Nanobody variants against a Bacteroidota CoA-binding domain

The target was a CoA-binding domain-containing protein from Bacteroidota: MKDTTLVMGASENVQRYSNMAIRKLLSHNHKVKAFGIRGGEVEGVTIEKLPVHCDIIDTVTLYLNPTNQKPYYDYILGLKPRRVIFNPGTENSELQNLLKENNISFEEACTLVLLSTNQY

The starting binder was a 126-residue nanobody: EVQLVESGGGLVQPGGSLRLSCAASGFLDIRYSFIHWVRRAPGKGEELVARIWALFGDTYYADSVKGRFTISADISKNTAYLQMNSLRVEDTAVYYCARGRLRYPGGTYTYRYDHWGQGTLVTVSS

Predicted structure:
Amino acid sequence: MKDTTLVMGASENVQRYSNMAIRKLLSHNHKVKAFGIRGGEVEGVTIEKLPVHCDIIDTVTLYLNPTNQKPYYDYILGLKPRRVIFNPGTENSELQNLLKENNISFEEACTLVLLSTNQY
Amino acid sequence: EVQLVESGGGLVQPGGSLRLSCAASGFLDIRYSFIHWVRRAPGKGEELVARIWALFGDTYYADSVKGRFTISADISKNTAYLQMNSLRVEDTAVYYCARGRLRYPGGTYTYRYDHWGQGTLVTVSS
């Protein structure tokens, strides 16, 4: 079974990095779930306007700034992902401390670079 | 800046009913939070009564209240409720609403309560 990535801060705007991430994740045969307050769809992936229950999430990749992350701390912790990726501009020590307390790995990295270099 | 405000306590006879409310304000959105009702009776420690994670409808009840109490949430009002039916004298306590942050260092899930309301008194007596 392919690992599922949750893209938080997803957008239909093709010029946004979160949009590019969805497309590249799909091209690398990852399953993708997406959350973005404006909703939409990218290559068959529905962008949900509210976080929804996801049974198994391997990776949460963040395209939300720290202020916009705050409402979702308990949601992210409750998903119990293997890791959380903080893309540039999303670094958040408060959430990182919570992840440490819950034994959830994280890294500060660009998802697109990780995919392009086969380090995802 | 986060506040939790309880209401709905009072004096009631055994067998009666009360509904407690926990209104959240500030930046706390109860949809994504674990909201707990915790009670403290005179001379006793804290007892977890019920917990809800409204996003998924996940609830927990202490054995002492199971079947009699129901926890629920109204997302549009950012408010959690505790419906207490078939009240008994031993249910007399100050009831607190609390936000619990999930903590799982491995092995066992626990919650650290980082925001509390002021409490509301429930007295069950004839």

The site ran from a target loop at Leu50 to His53, across a largely helical stretch from Pro71 to Lys80, to Leu98, Glu101, Asn102 and Asn103 around the end of another helix. All structures were predicted, and every effect on binding was judged from the modelled interface, not measured.

Initially, the nanobody's CDR1 and CDR2 lay against the target's first loop and central stretch. CDR3 reached across both helices, its arginines pairing with target Asp74 and Glu101. Each candidate carried swaps in the parent, meaning the best nanobody up to that point.

Leu55→Tyr + Arg112→Tyr scored below the parent. Leu55 in CDR2 had rested against target Tyr75, and Arg112 in CDR3 had formed a salt bridge with target Glu101. The candidate could not be placed reliably, so the added bulk, the lost charge or both might have been responsible.

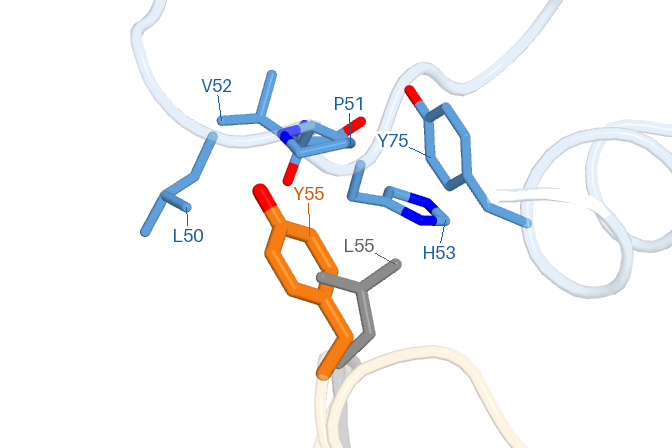
Leu55→Tyr overlaid on the parent's pose near target Pro51, His53 and Tyr75, with the old side chain gray, the new one orange and target residues blue. Only one of the repeated predictions is pictured each time, with dashes for its possible hydrogen bonds; only those that persist from model to model count as bonds in the text.

Phe56→Ser + Leu102→Gly gave a poorer predicted binder. Phe56 in CDR2 had touched target His53 and Tyr75, while Leu102 in CDR3 had covered target Leu77 and hydrogen-bonded through its backbone to target Asn102. Both swaps removed nonpolar surface, but their effects could not be separated, and the new pose was uncertain.

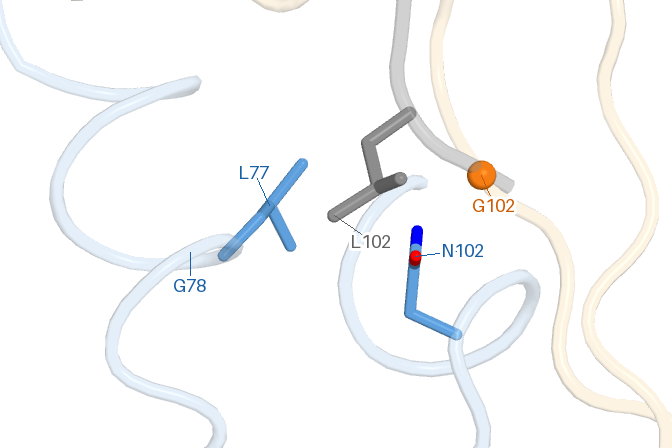
Leu102→Gly beside target Leu77, Gly78 and Asn102.

With Arg101→Tyr, the nanobody scored below the parent. This CDR3 arginine had lain against target Tyr73, Asp74 and Leu98, pairing its charge with the aspartate. No dependable pose emerged, but tyrosine cannot make that salt bridge, a plausible reason for the decline.

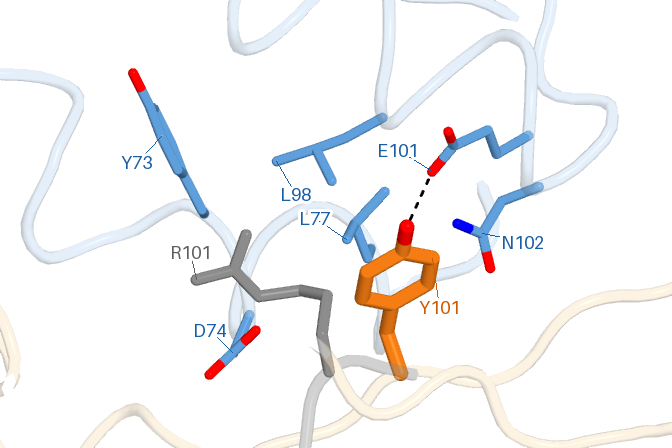
Arg101→Tyr among target Tyr73, Asp74 and Leu98.

Phe56→Ala scored far above the parent and was carried forward. Alanine kept the contact with target His53 and gave up the one with Tyr75. Nearby, binder Leu55 now reached target His53, and binder Tyr32 left target Tyr72 and gained a hydrogen bond to the backbone of target Pro51. Binder Arg103 also met target Glu101. The large ring may have kept its neighbours from settling against the target loop.

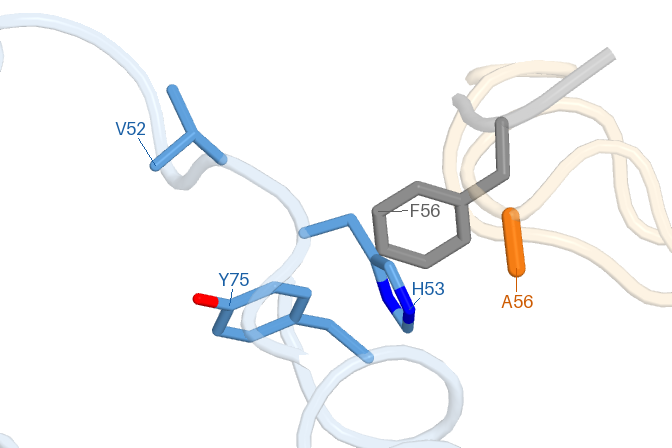
Phe56→Ala beside target Val52, His53 and Tyr75.

Tyr32→Leu + Leu55→Ile made a better predicted binder, which became the parent. In CDR1, Leu32 kept the tyrosine's contacts with target Pro51 and Tyr75 and added Tyr72. It could not hydrogen-bond to the target Pro51 backbone as tyrosine had, but binder Arg31 took over that role. Ile55 retained target His53 and Tyr75 and extended to Pro51 and Val52, while binder Arg103 left target Glu101. A closer nonpolar fit probably helped, though neither swap could be credited alone.

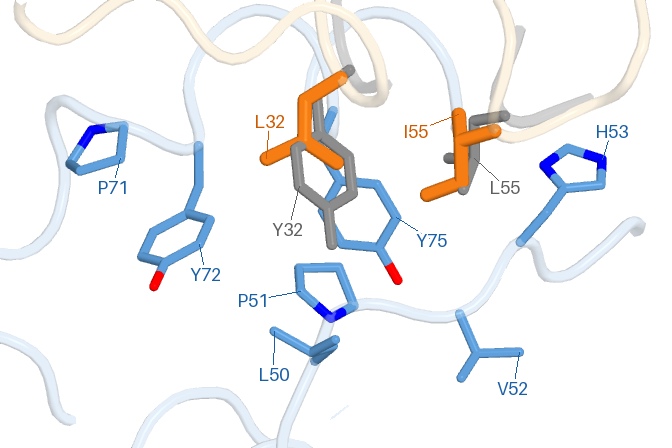
Tyr32→Leu + Leu55→Ile with target Pro51, Val52, His53, Tyr72 and Tyr75.

Trp53→Tyr scored below the parent. The CDR2 tryptophan had spanned target His53 and Gly78. Tyrosine stayed on the glycine and hydrogen-bonded to the backbone of target Asp74, but no longer reached the histidine. The broad indole was apparently worth more than the new polar bond.

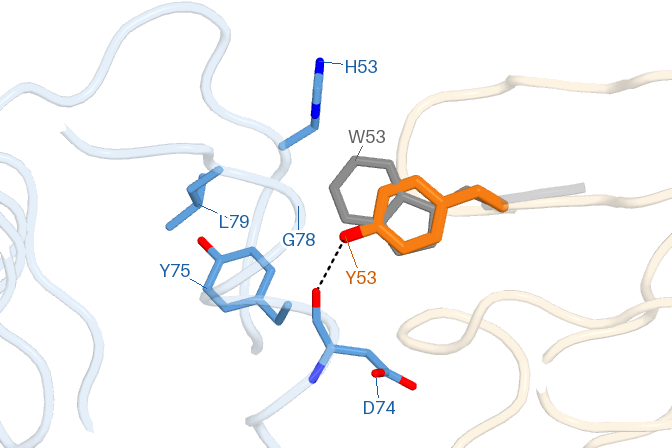
Trp53→Tyr near target His53, Asp74 and Gly78.

Leu102→Glu was a far poorer predicted binder. Glutamate kept the backbone bond to target Asn102 and traded packing against target Leu77 for a salt bridge to Lys80. Binder Tyr109 came off that lysine, binder Tyr104 lost its backbone bond to target Asn102, and binder Arg101 lost its packing against target Asp74. A surface charge pair seemed a poor exchange for a hydrophobic contact that may have steadied CDR3.

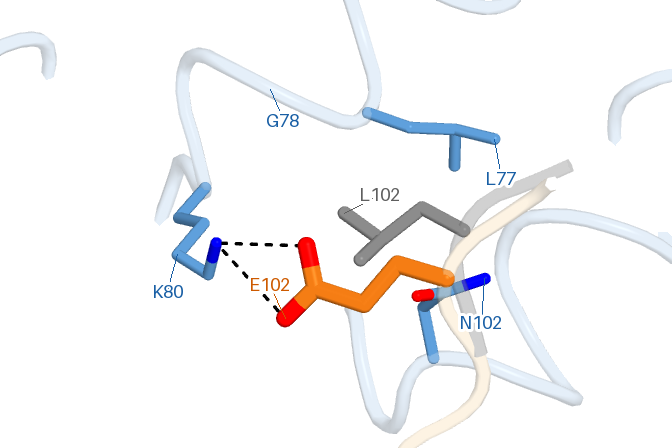
Leu102→Glu with target Leu77, Lys80 and Asn102.

Leu102→Ser scored far below the parent. Serine added a hydrogen bond to target Asn102, but the contact with target Leu77 disappeared, as did the same contacts of binder Tyr104 and Tyr109, and CDR1 rearranged around target Asp74. Similar losses with a neutral residue suggested that the missing leucine mattered more than glutamate's charge.

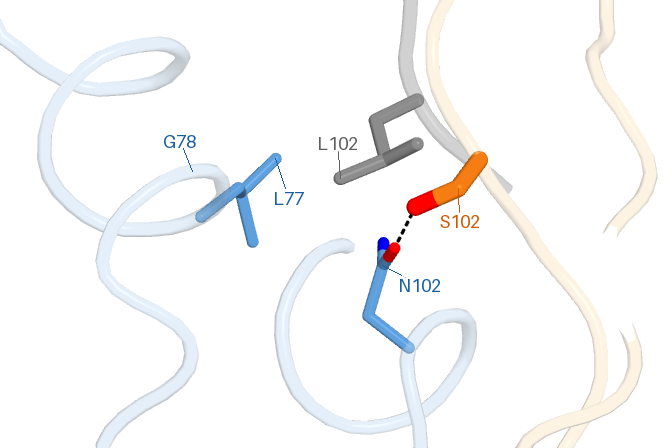
Leu102→Ser beside target Leu77, Gly78 and Asn102.

Phe34→Gly produced a much poorer predicted binder. The CDR1 ring had leaned on target Asp74, whereas glycine made no lasting contact. Binder Ser33 engaged the aspartate instead, and binder Ile55 gained a backbone bond to target His53. However, binder Trp53 and Ala56 left that histidine, and binder Arg101 lost its packing against the aspartate. The ring may have supported the surrounding loops as well as touching the target.

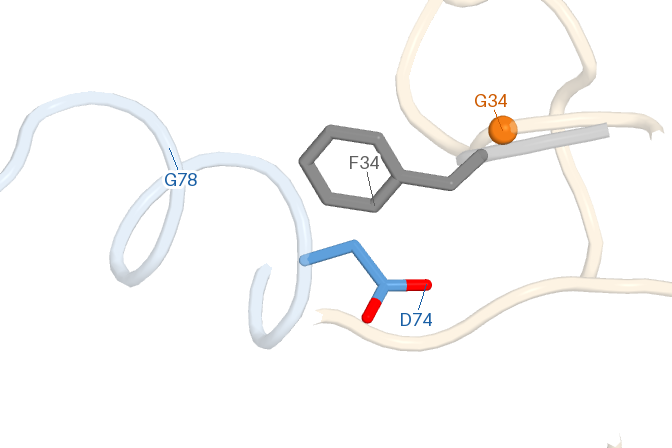
Phe34→Gly opposite target Asp74 and Gly78.

The Phe34→His candidate scored below the parent. Histidine only grazed target Asp74, where phenylalanine had packed, and other contacts held. Its smaller, more polar ring probably filled the space only in part.

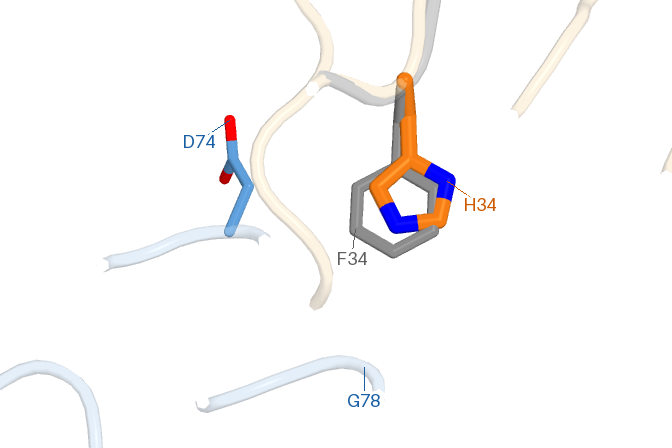
Phe34→His with target Asp74 and Gly78.

Ile55→Asn scored far below the parent. Asparagine still touched target His53 and Tyr75 but lost Pro51 and Val52. Binder Trp53 also left target His53, and binder Arg101 left target Tyr73. Since the side chains are of broadly similar size, the likely problem was a polar amide on a largely nonpolar patch.

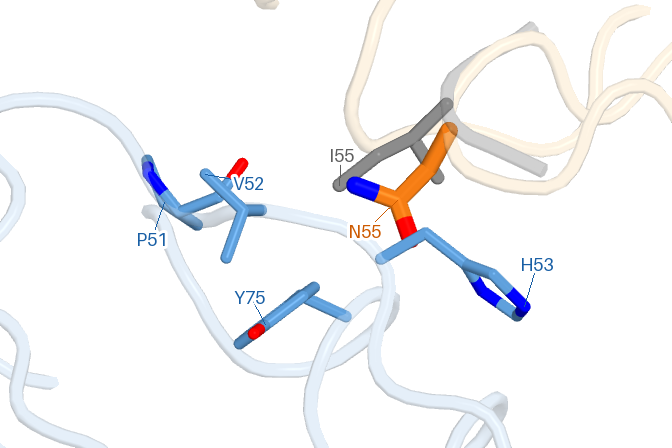
Ile55→Asn against target Pro51, Val52, His53 and Tyr75.

Leu32→Arg yielded a far poorer predicted binder. Leucine had nestled among target Pro51, Tyr72 and Tyr75, and with arginine the complex had no trustworthy arrangement. A long, charged side chain was presumably hard to accommodate between those rings.

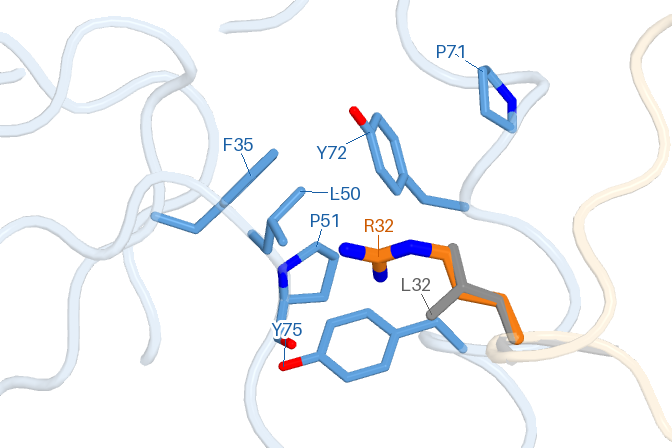
Leu32→Arg overlaid on the parent's pose near target Pro51, Tyr72 and Tyr75.

Together, Leu32→His + Ile55→His scored far below the parent. The two aliphatic residues had shared target Pro51 and Tyr75, and where the histidines would sit remained unclear. The result fitted a preference for nonpolar side chains here, without showing which swap cost more.

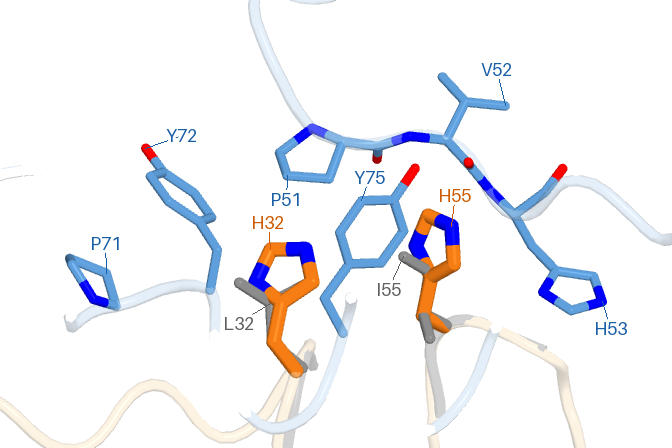
Leu32→His + Ile55→His overlaid on the parent's pose near target Pro51, His53, Tyr72 and Tyr75.

Leu102→Ile was a poorer predicted binder. Isoleucine preserved the contact with target Leu77, and binder Tyr104 gained one with target Lys80, but the swapped residue lost its backbone hydrogen bond to target Asn102. Branching closer to the main chain may have disturbed that bond, suggesting that shape mattered alongside hydrophobicity.

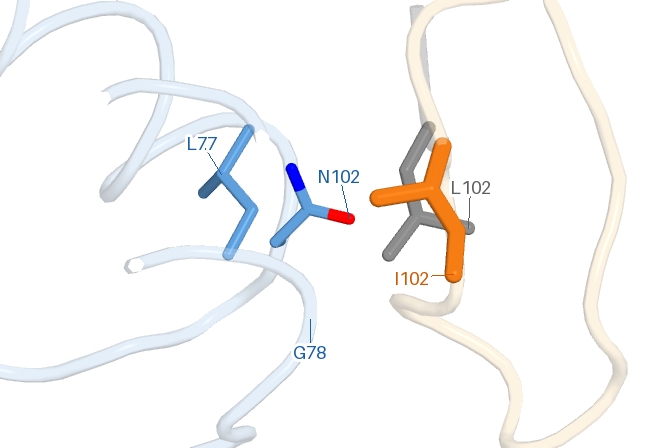
Leu102→Ile beside target Leu77, Gly78 and Asn102.

Ser33→Tyr scored below the parent. The CDR1 serine had scarcely reached target Asp74. Tyrosine lay against it and hydrogen-bonded to the backbone of target Pro71, while binder Leu28 met target Pro71 and Tyr72. But binder Arg99 lost its salt bridge to the aspartate and binder Trp53 left target His53, losses that apparently outweighed the gains.

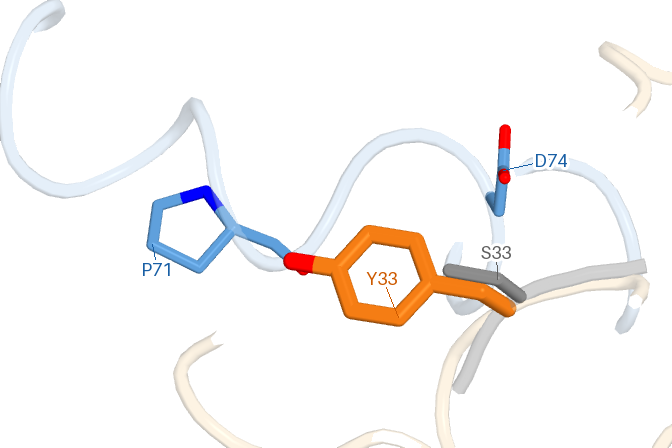
Ser33→Tyr near target Pro71 and Asp74.

Pro105→Arg scored above the parent and replaced it. The CDR3 proline had only brushed target Asn103, and arginine found no consistent partner. Its neighbour, binder Tyr104, now settled against target Asn102 and Asn103. The benefit was probably indirect, perhaps because removing proline's backbone constraint let the loop adjust.

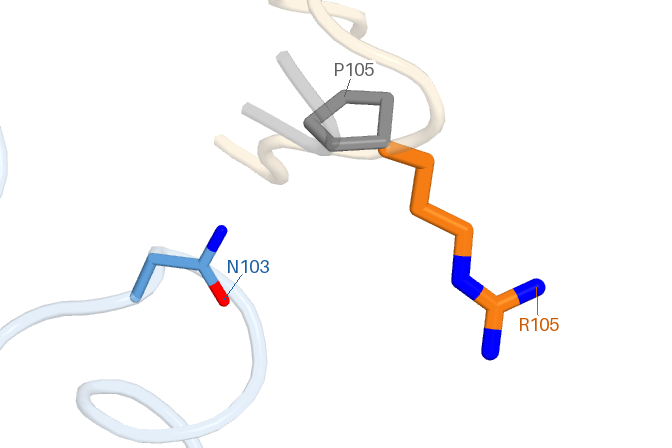
Pro105→Arg near target Asn103.

Phe34→Asn gave a poorer predicted binder than this new parent. The packing against target Asp74 vanished and nothing replaced it, again pointing to a need for the full phenyl ring.

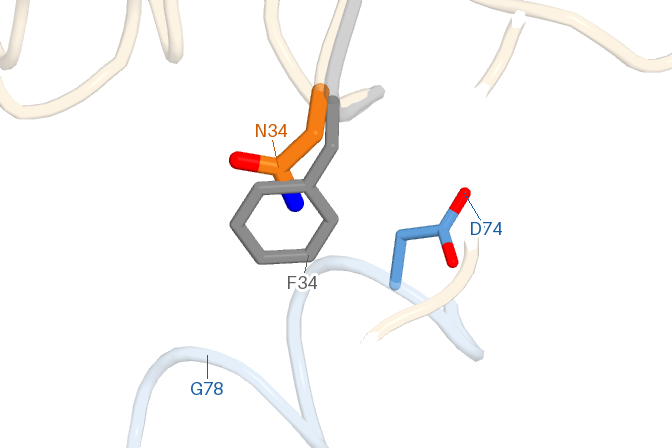
Phe34→Asn opposite target Asp74 and Gly78.

Arg101→Pro scored far below the parent. Arginine's salt bridge to target Asp74 and packing against Tyr73 and Leu98 gave way to glancing contacts. Binder Leu102 also came off target Leu77, although binder Phe34 gained contacts with target Asp74 and Gly78. Like tyrosine, proline lacked the charge, and it may also have distorted CDR3.

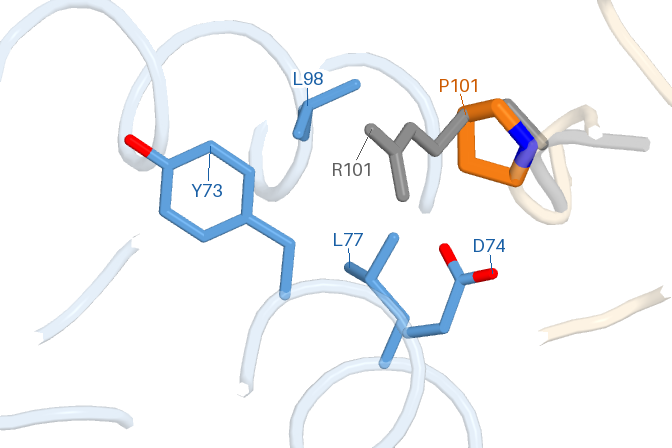
Arg101→Pro among target Tyr73, Asp74, Leu77 and Leu98.

The best design carried Tyr32→Leu + Leu55→Ile + Phe56→Ala + Pro105→Arg. It had a confidently modelled interface and was a far better predicted binder than the start.

Its sequence was: EVQLVESGGGLVQPGGSLRLSCAASGFLDIRLSFIHWVRRAPGKGEELVARIWAIAGDTYYADSVKGRFTISADISKNTAYLQMNSLRVEDTAVYYCARGRLRYRGGTYTYRYDHWGQGTLVTVSS

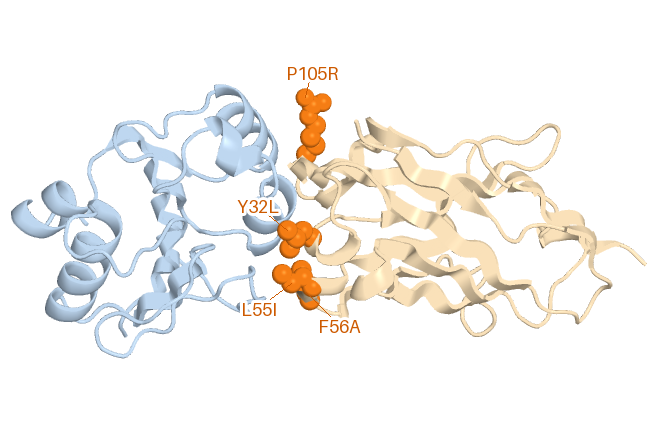
The whole final complex, with the target pale blue, the binder pale orange and side chains that differ from the start as orange spheres.

Against the target patch formed by Pro51, Val52, His53, Tyr72 and Tyr75, the predictions favored aliphatic side chains at binder positions 32 and 55, a small alanine at 56 and a broad tryptophan at 53. Around target Asp74 they favored binder Phe34 and Arg101, with Ser33 left small and the Arg99 salt bridge intact. Binder position 102 did best as leucine, covering target Leu77 while its backbone bonded to target Asn102, and arginine was preferred to proline at binder position 105. The predictions argued against polar or charged replacements at binder positions 32, 55 and 102, smaller residues at 34 and 53, and removing the charge at 101. New hydrogen bonds or salt bridges did not by themselves make up for lost packing at those positions.